Biochemist: The target is acetolactate synthase from Roseivivax, possibly just one domain of it: MARLAAGLALLLPGAAAALEEPIPLPSGLVADFQELRIETREGQGALARFRFVAQNLGETAPDLDVLSADMDFLCDQVALPSIPVEYPDPGQIVISIGAAPTEFGVSRPDILQVFESYRIEEDRCMWEAF

The starting nanobody is: QVQLQESGGGLVQPGGSLRLSCAASGFVSSIILLRWYRQAPGEEREFVAFIYKKGDYPNYADSVKGRFTISRDNGKNTLYLQMNSLKPEDTAVYFCVAYQIFRGESWGQGTQVTVSS

Co-folded model of the target and the binder:
Amino acid sequence: MARLAAGLALLLPGAAAALEEPIPLPSGLVADFQELRIETREGQGALARFRFVAQNLGETAPDLDVLSADMDFLCDQVALPSIPVEYPDPGQIVISIGAAPTEFGVSRPDILQVFESYRIEEDRCMWEAF
Amino acid sequence: QVQLQESGGGLVQPGGSLRLSCAASGFVSSIILLRWYRQAPGEEREFVAFIYKKGDYPNYADSVKGRFTISRDNGKNTLYLQMNSLKPEDTAVYFCVAYQIFRGESWGQGTQVTVSS
């Protein structure tokens, strides 16, 4: 306790990494952005995979309709405005929310994860089956 | 980077009103979330309100619900905080904060609000 107060007098506001950068979701979950992965595909637009972690996902256990609404929200409100200028028209956006951070491509069946795929139409995310 | 400049602070009597503005400039295109924080002397920064840049999803700290209204004008890249029914407890420096998932938080320098009888 006291050690944090003594050492933190020099921390910058930007170094407020101790302050979370949370993304509040319609369900009441709070998502943290983990990473964006871009997969270029021959003859198609890029796939942009926005990976999020929501603390308490396992505790709340919202039903699939609620989680789908959260992912729709993330696509429209977070992913679309954040598409890198280098990949301005991805053919597909994938939104994922995990209960904990996971390494991409590594199977972790013990960690709850949901995801949805979207196509961009008229500056909106339109859900699309995989 | 995003640069944020707050204005509209000042001295006001209890029960009065103020409207804060926060002008955003620089790399504003990927801002997704805008927030107001405040900090009284000797205290930690306290969340006041947030709004998403796209869509209409405002949210407030319990201490200001019903008295404060957050809004934005994306055409002017400006965030607002309308503060009504001000109390001495609202005295603080108010900070505008913009969030971009790849760049993190950008903070303004703050504007002083003083509510005193």

Structural biologist: All structures and binding effects here are computed, not measured.

Biochemist: Numbering sequentially along each chain, the binder's Phe102 in CDR3 rests against the target's Phe33, Leu36 and Ser82. What would you expect Phe102Trp to do to binding?

Structural biologist: Probably weaken it greatly. No reliable bound arrangement is predicted, perhaps because the larger indole does not fit this mostly hydrophobic patch.

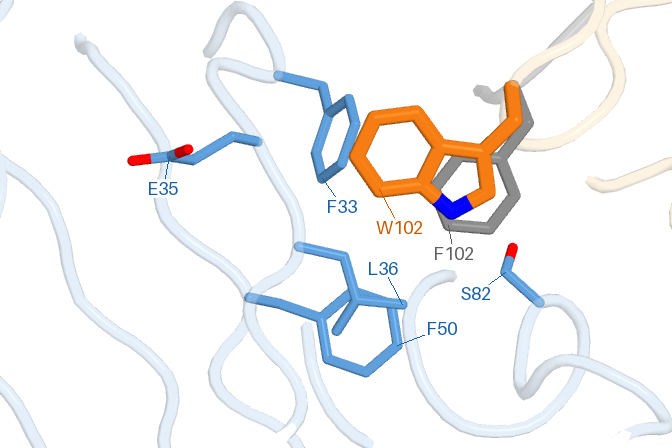
Phe102Trp is overlaid on the incumbent's pose near target Phe33, Leu36 and Ser82, with the old side chain gray, the new one orange and target residues blue. Here and below, any dashes link polar atoms that lie close in one sampled model; the text goes by what most predictions agree on, which may be fewer bonds.

Biochemist: Suppose Arg35Asn + Gly55Glu + Gly104Val were present. Arg35 hydrogen-bonds to the target's Pro22 backbone, Gly55 grazes its Gln77, and Gly104 has no consistent contact. Would this be a poorer binder?

Structural biologist: Yes, a far poorer one, with no dependable pose predicted. Asparagine may be too short to reach Pro22, but replacing either glycine could also matter.

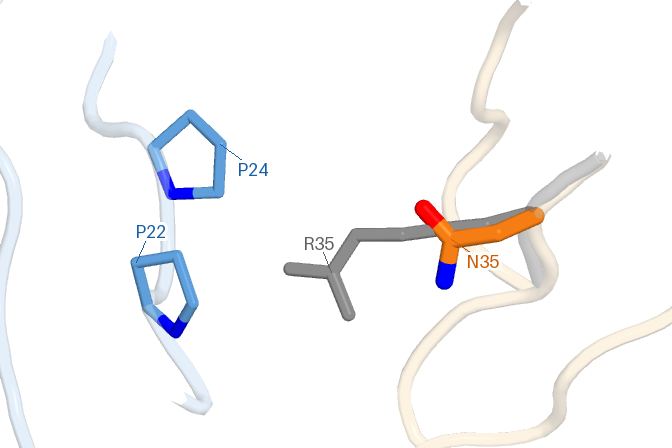
Arg35Asn is superimposed on the incumbent's pose beside target Pro22 and Pro24.

Biochemist: Ser30 in CDR1 skims the target's Pro81 and Ser82, while Ile101 in CDR3 nestles among its Phe33, Phe50, Val78 and Ser82. Would Ser30Arg + Ile101Leu be a step backward?

Structural biologist: No, computationally more like standing still, so the incumbent stays. Arg30 hydrogen-bonds to the target backbone at Pro81 and Ile83, and Leu101 keeps isoleucine's neighbors. The binder's Lys54 stops leaning on target Gln77, which may offset any gain.

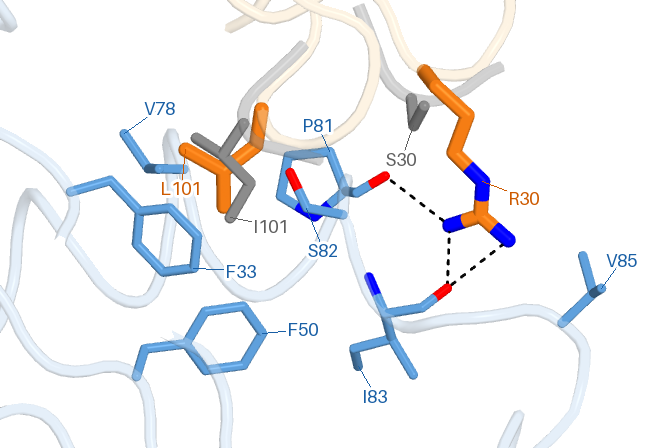
Ile101Leu and Ser30Arg appear with target Phe33, Phe50, Val78, Pro81 and Ile83.

Biochemist: Gly55 in CDR2 only brushes the target's Gln77. Does Gly55Ser make the binder stick better?

Structural biologist: No, predicted binding is much worse, and the candidate finds no convincing pose. So slight a contact does not explain that; the loop in this design may rely on glycine's flexibility.

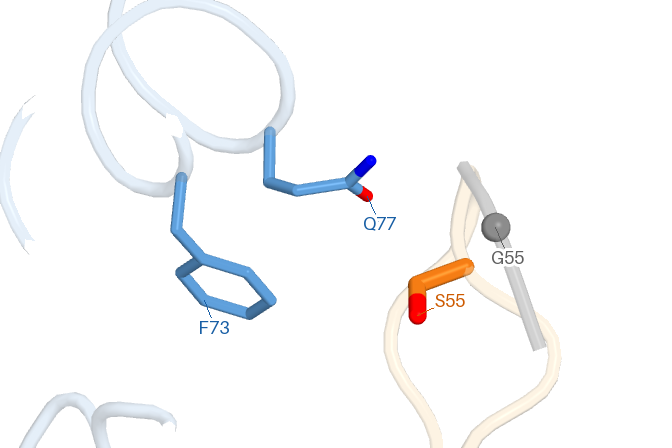
Gly55Ser is laid onto the incumbent's pose near target Phe73 and Gln77.

Biochemist: Take Gly55Ser + Ile101Leu, at the edge of target Gln77 and in the hollow by target Phe33 and Phe50, respectively. Beneficial, detrimental or neutral?

Structural biologist: Strongly detrimental in the prediction, again without a trustworthy complex. Serine alone does the same, so leucine need not be at fault, but it provides no rescue.

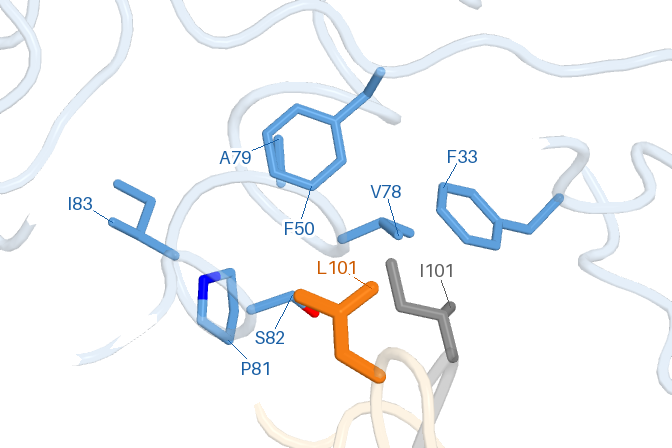
Ile101Leu is overlaid on the incumbent's pose among target Phe33, Phe50, Val78 and Ser82.

Biochemist: Tyr52 in CDR2 lies against the target's Ile23, Phe73 and Gln77 and hydrogen-bonds to its Pro24 backbone, next to where Arg35 holds Pro22. What do you expect from Arg35Trp + Tyr52Met?

Structural biologist: Probably much weaker binding, with no credible pose. Methionine lacks tyrosine's ring and hydroxyl, and tryptophan lacks arginine's flexible reach. Both backbone bonds may be lost, though I cannot apportion the damage.

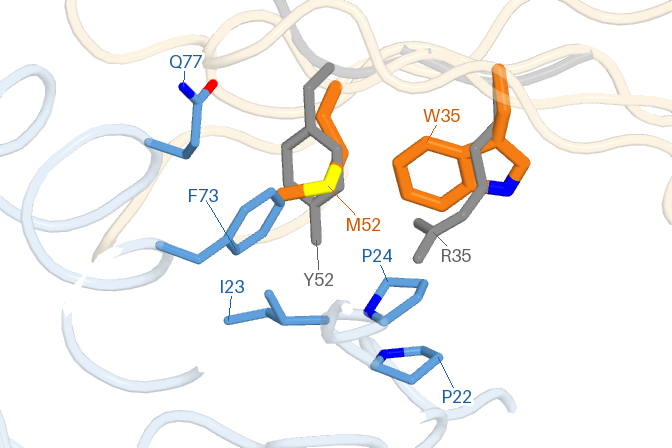
Tyr52Met and Arg35Trp are superimposed on the incumbent's pose by target Pro22, Ile23, Pro24 and Phe73.

Biochemist: Suppose we have Gly55Ala + Tyr99Gly + Glu105Tyr. Gly55 borders the target's Gln77, Tyr99 covers its Ile23, and Glu105 presses against its like-charged Glu21. A poorer binder?

Structural biologist: Yes, predicted to be far poorer, and it cannot be placed reliably. Uncovering Ile23 or stiffening position 55 might outweigh any relief of charge repulsion.

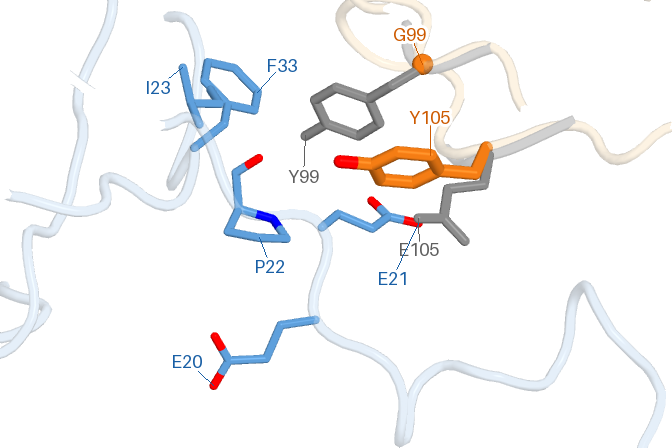
Glu105Tyr and Tyr99Gly are laid onto the incumbent's pose near target Glu21 and Ile23.

Biochemist: Lys54 in CDR2 contacts the target's Gln77, also bonding to it through its own backbone, and gives target Asp123 a salt bridge and a bond to its backbone. Would Lys54Arg be a step backward?

Structural biologist: No, a predicted step forward, and it becomes the incumbent. Arg54 keeps both Asp123 interactions, adds a hydrogen bond to the target's Asp76 backbone, and lies along Asp76, Gln77 and Pro81. The binder's Gly55 now supplies the backbone bond to Gln77. The broad guanidinium probably bridges acceptors that lysine's single amine cannot span.

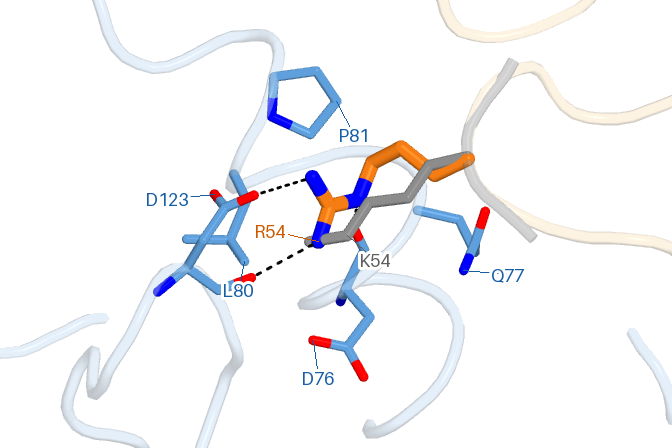
Lys54Arg is shown with target Asp76, Gln77, Pro81 and Asp123.

Biochemist: Ile32 sits on the target's Val78 and Pro81. Arg35 now salt-bridges its Glu21 besides holding Pro22, and Phe102 still meets its Phe33, Leu36 and Ser82. Does Ile32Met + Arg35Tyr + Phe102Leu improve binding?

Structural biologist: No, modelled binding is far worse, with no secure pose. Tyrosine cannot form that salt bridge, and every Arg35 replacement has fared badly, but always alongside other substitutions, so it is only a suspect.

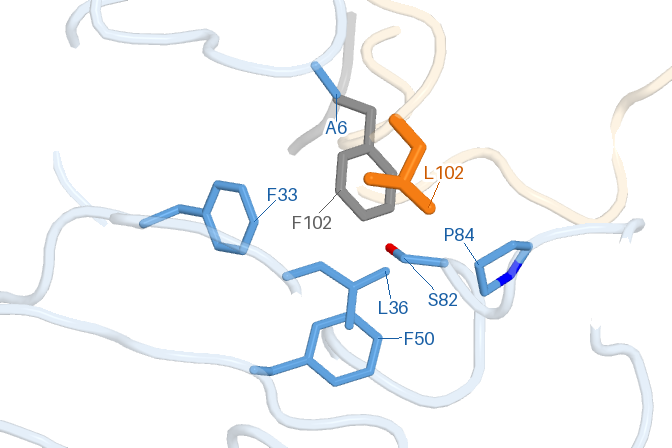
Phe102Leu appears near target Phe33, Leu36, Ser82 and Pro84.

Biochemist: Choose a label for Leu33Ile + Ile101Leu + Glu105Ser. The binder's Leu33 lightly touches target Pro22 and Pro24, Ile101 occupies the hydrophobic hollow, and Glu105 still crowds target Glu21.

Structural biologist: Beneficial, as computed, and all three are carried forward. Ser105 hydrogen-bonds to Glu21, Ile33 adds a faint contact with target Ile23, and Leu101 retains the same partners, while Arg35 no longer rests against Glu21. Trading repulsion for a hydrogen bond is a plausible explanation, although no candidate isolates it.

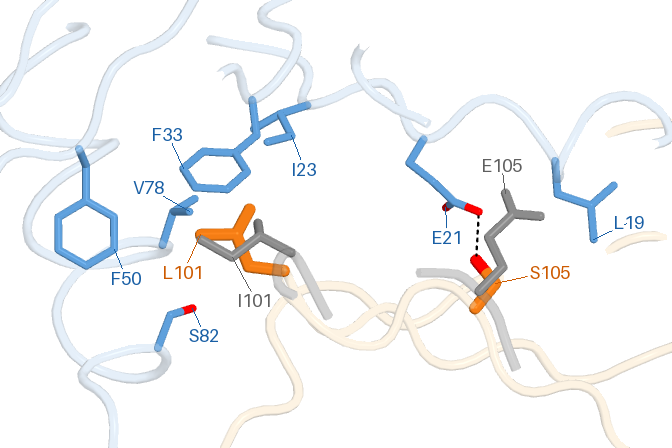
Ile101Leu and Glu105Ser are shown with target Glu21, Phe33, Phe50 and Val78.

Biochemist: What would you expect of Gly55Ser + Phe102Leu here? Gly55 has its backbone bond to the target's Gln77, and Phe102 lies on its Phe33, Leu36 and Ser82.

Structural biologist: Probably stronger binding, making this the incumbent. Ser55 keeps the Gln77 bond, Leu102 stays on Phe33 and Leu36 but trades Ser82 for target Pro84, and Ser105 gains a backbone bond to target Glu21. Both substitutions appear in earlier losing candidates, so context matters. Perhaps the loop accepts serine once Arg54 anchors it, but neither substitution can claim the gain alone.

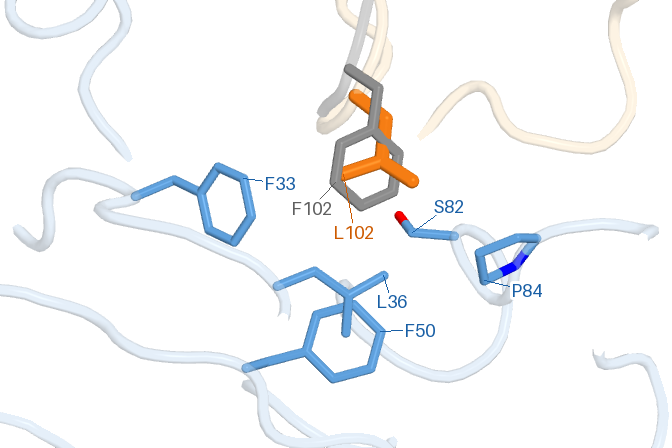
Phe102Leu is drawn beside target Phe33, Leu36, Ser82 and Pro84.

Biochemist: Ile31 in CDR1 just reaches the target's Pro81. Suppose Ile31Val were present. Would the binder be poorer?

Structural biologist: No, predicted to be about as good, and the incumbent stands. The shorter valine has no lasting target contact, suggesting that this touch contributes little.

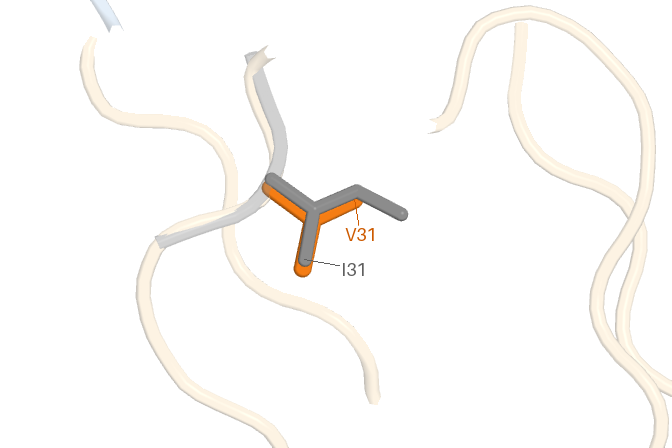
Ile31Val is shown with no target residue close enough to be drawn.

Biochemist: Arg54 ties together the target's Asp76 and Asp123, and Leu101 sits among its Phe33, Phe50, Phe52, Val78 and Ser82. Would Arg54Ile + Leu101Gly be a step backward?

Structural biologist: Yes, expected binding worsens sharply, and no clear pose emerges. Isoleucine offers neither charge nor side-chain hydrogen bonds, and glycine would leave the hollow empty. Either loss might suffice.

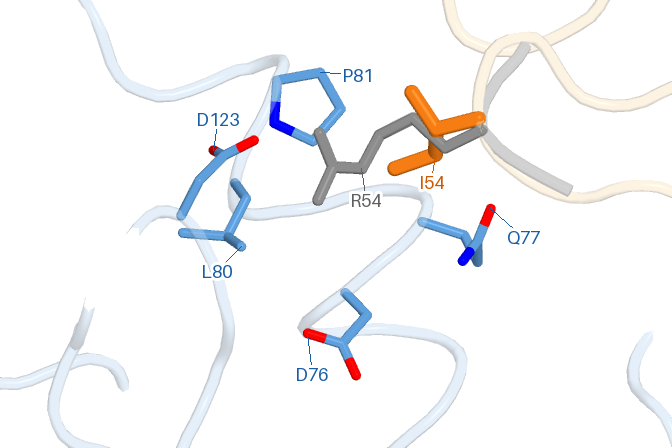
Arg54Ile is overlaid on the incumbent's pose near target Asp76, Gln77 and Asp123.

Biochemist: Ser29 and Ile31 both skirt the target's Pro81, and Arg54 pairs with its Asp123. Does Ser29Glu + Ile31Glu + Arg54Gly make the binder stick better?

Structural biologist: No, it is predicted to bind far worse, with no believable complex. Glycine gives up the salt bridge, and the added negative charges may be unwelcome near this acidic target. Their effects cannot be separated.

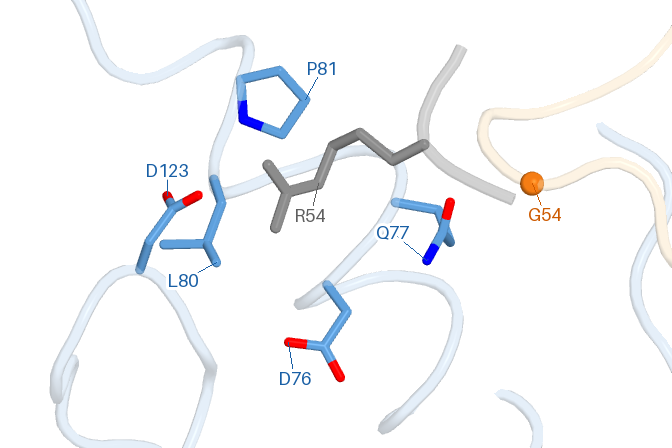
Arg54Gly is superimposed on the incumbent's pose by target Asp76, Pro81 and Asp123.

Biochemist: Ser30 is marginally in touch with the target's Pro81 and Ser82, while Tyr52 meets its Ile23, Phe73 and Gln77 and bonds to Pro24. Which label fits Ser30Arg + Tyr52Trp?

Structural biologist: Detrimental, by a wide predicted margin. Arg30 contacts target Ser82 and bonds to the Ile83 backbone. Trp52 spreads onto target Pro24 and Val78 but loses the hydrogen bond, and the binder shifts. Arg35 lets go of the target's Pro22, Ser55 loses its bond to Gln77, and Tyr99 leaves Ile23. Since an earlier candidate tolerates Arg30, the bulkier ring is the likelier cause.

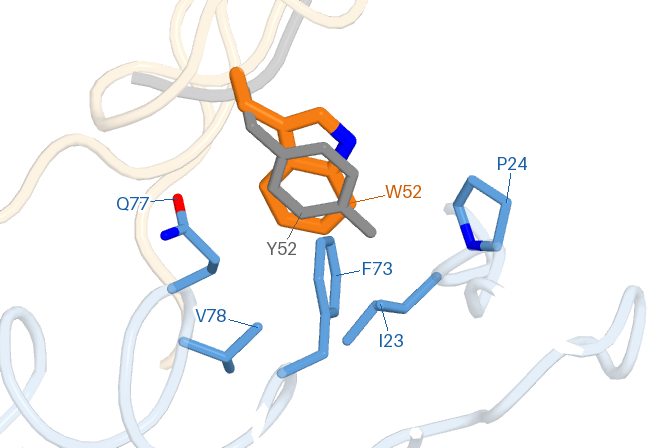
Tyr52Trp appears with target Ile23, Pro24, Phe73, Gln77 and Val78.

Biochemist: And what would Tyr52Pro do, given that tyrosine's packing and its bond to the target's Pro24?

Structural biologist: Probably weaken binding severely; no stable placement is predicted. Proline removes the aromatic ring and hydroxyl and may distort CDR2. This single substitution supports an important role for Tyr52.

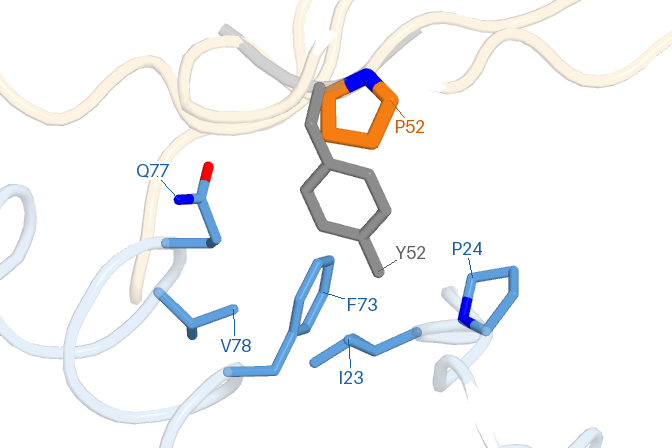
Tyr52Pro is laid onto the incumbent's pose near target Ile23, Pro24 and Phe73.

Biochemist: Which design comes out best overall?

Structural biologist: The one carrying Leu33Ile + Lys54Arg + Gly55Ser + Ile101Leu + Phe102Leu + Glu105Ser. It has a confidently modelled interface and is predicted to bind far better than the start: QVQLQESGGGLVQPGGSLRLSCAASGFVSSIIILRWYRQAPGEEREFVAFIYKRSDYPNYADSVKGRFTISRDNGKNTLYLQMNSLKPEDTAVYFCVAYQLLRGSSWGQGTQVTVSS

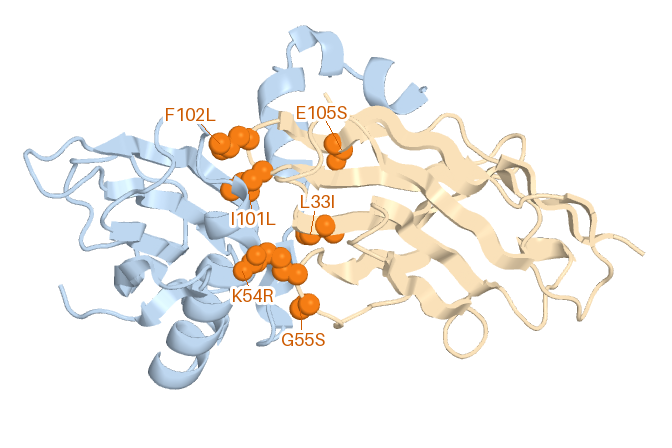
The whole final complex shows the target in pale blue and the binder in pale orange, with side chains that differ from the start as orange spheres.

Biochemist: What does this target want from a binder?

Structural biologist: The predictions favor tyrosine at binder position 52, against target Ile23 and Phe73 and bonded to the Pro24 backbone, and arginine at 54, bridging target Asp76 and Asp123. They favor medium-sized hydrophobic side chains in CDR3: leucine or isoleucine at 101 by target Phe33, Phe50 and Val78, and leucine or phenylalanine at 102 by Leu36.

With less certainty, they favor a small neutral hydrogen-bonding residue at 105 facing target Glu21, and keeping the binder's Arg35 on Pro22, Tyr99 on Ile23, Ile32 on Val78 and Pro81, and Phe50 on Pro24. Positions 30 and 31 seem to allow some variation, while serine at 55 depends on its surroundings.

They disfavor tryptophan at 102, proline or probably tryptophan at 52, and combinations that strip away Arg35, the positive charge at 54, or the side chains at 99 and 101.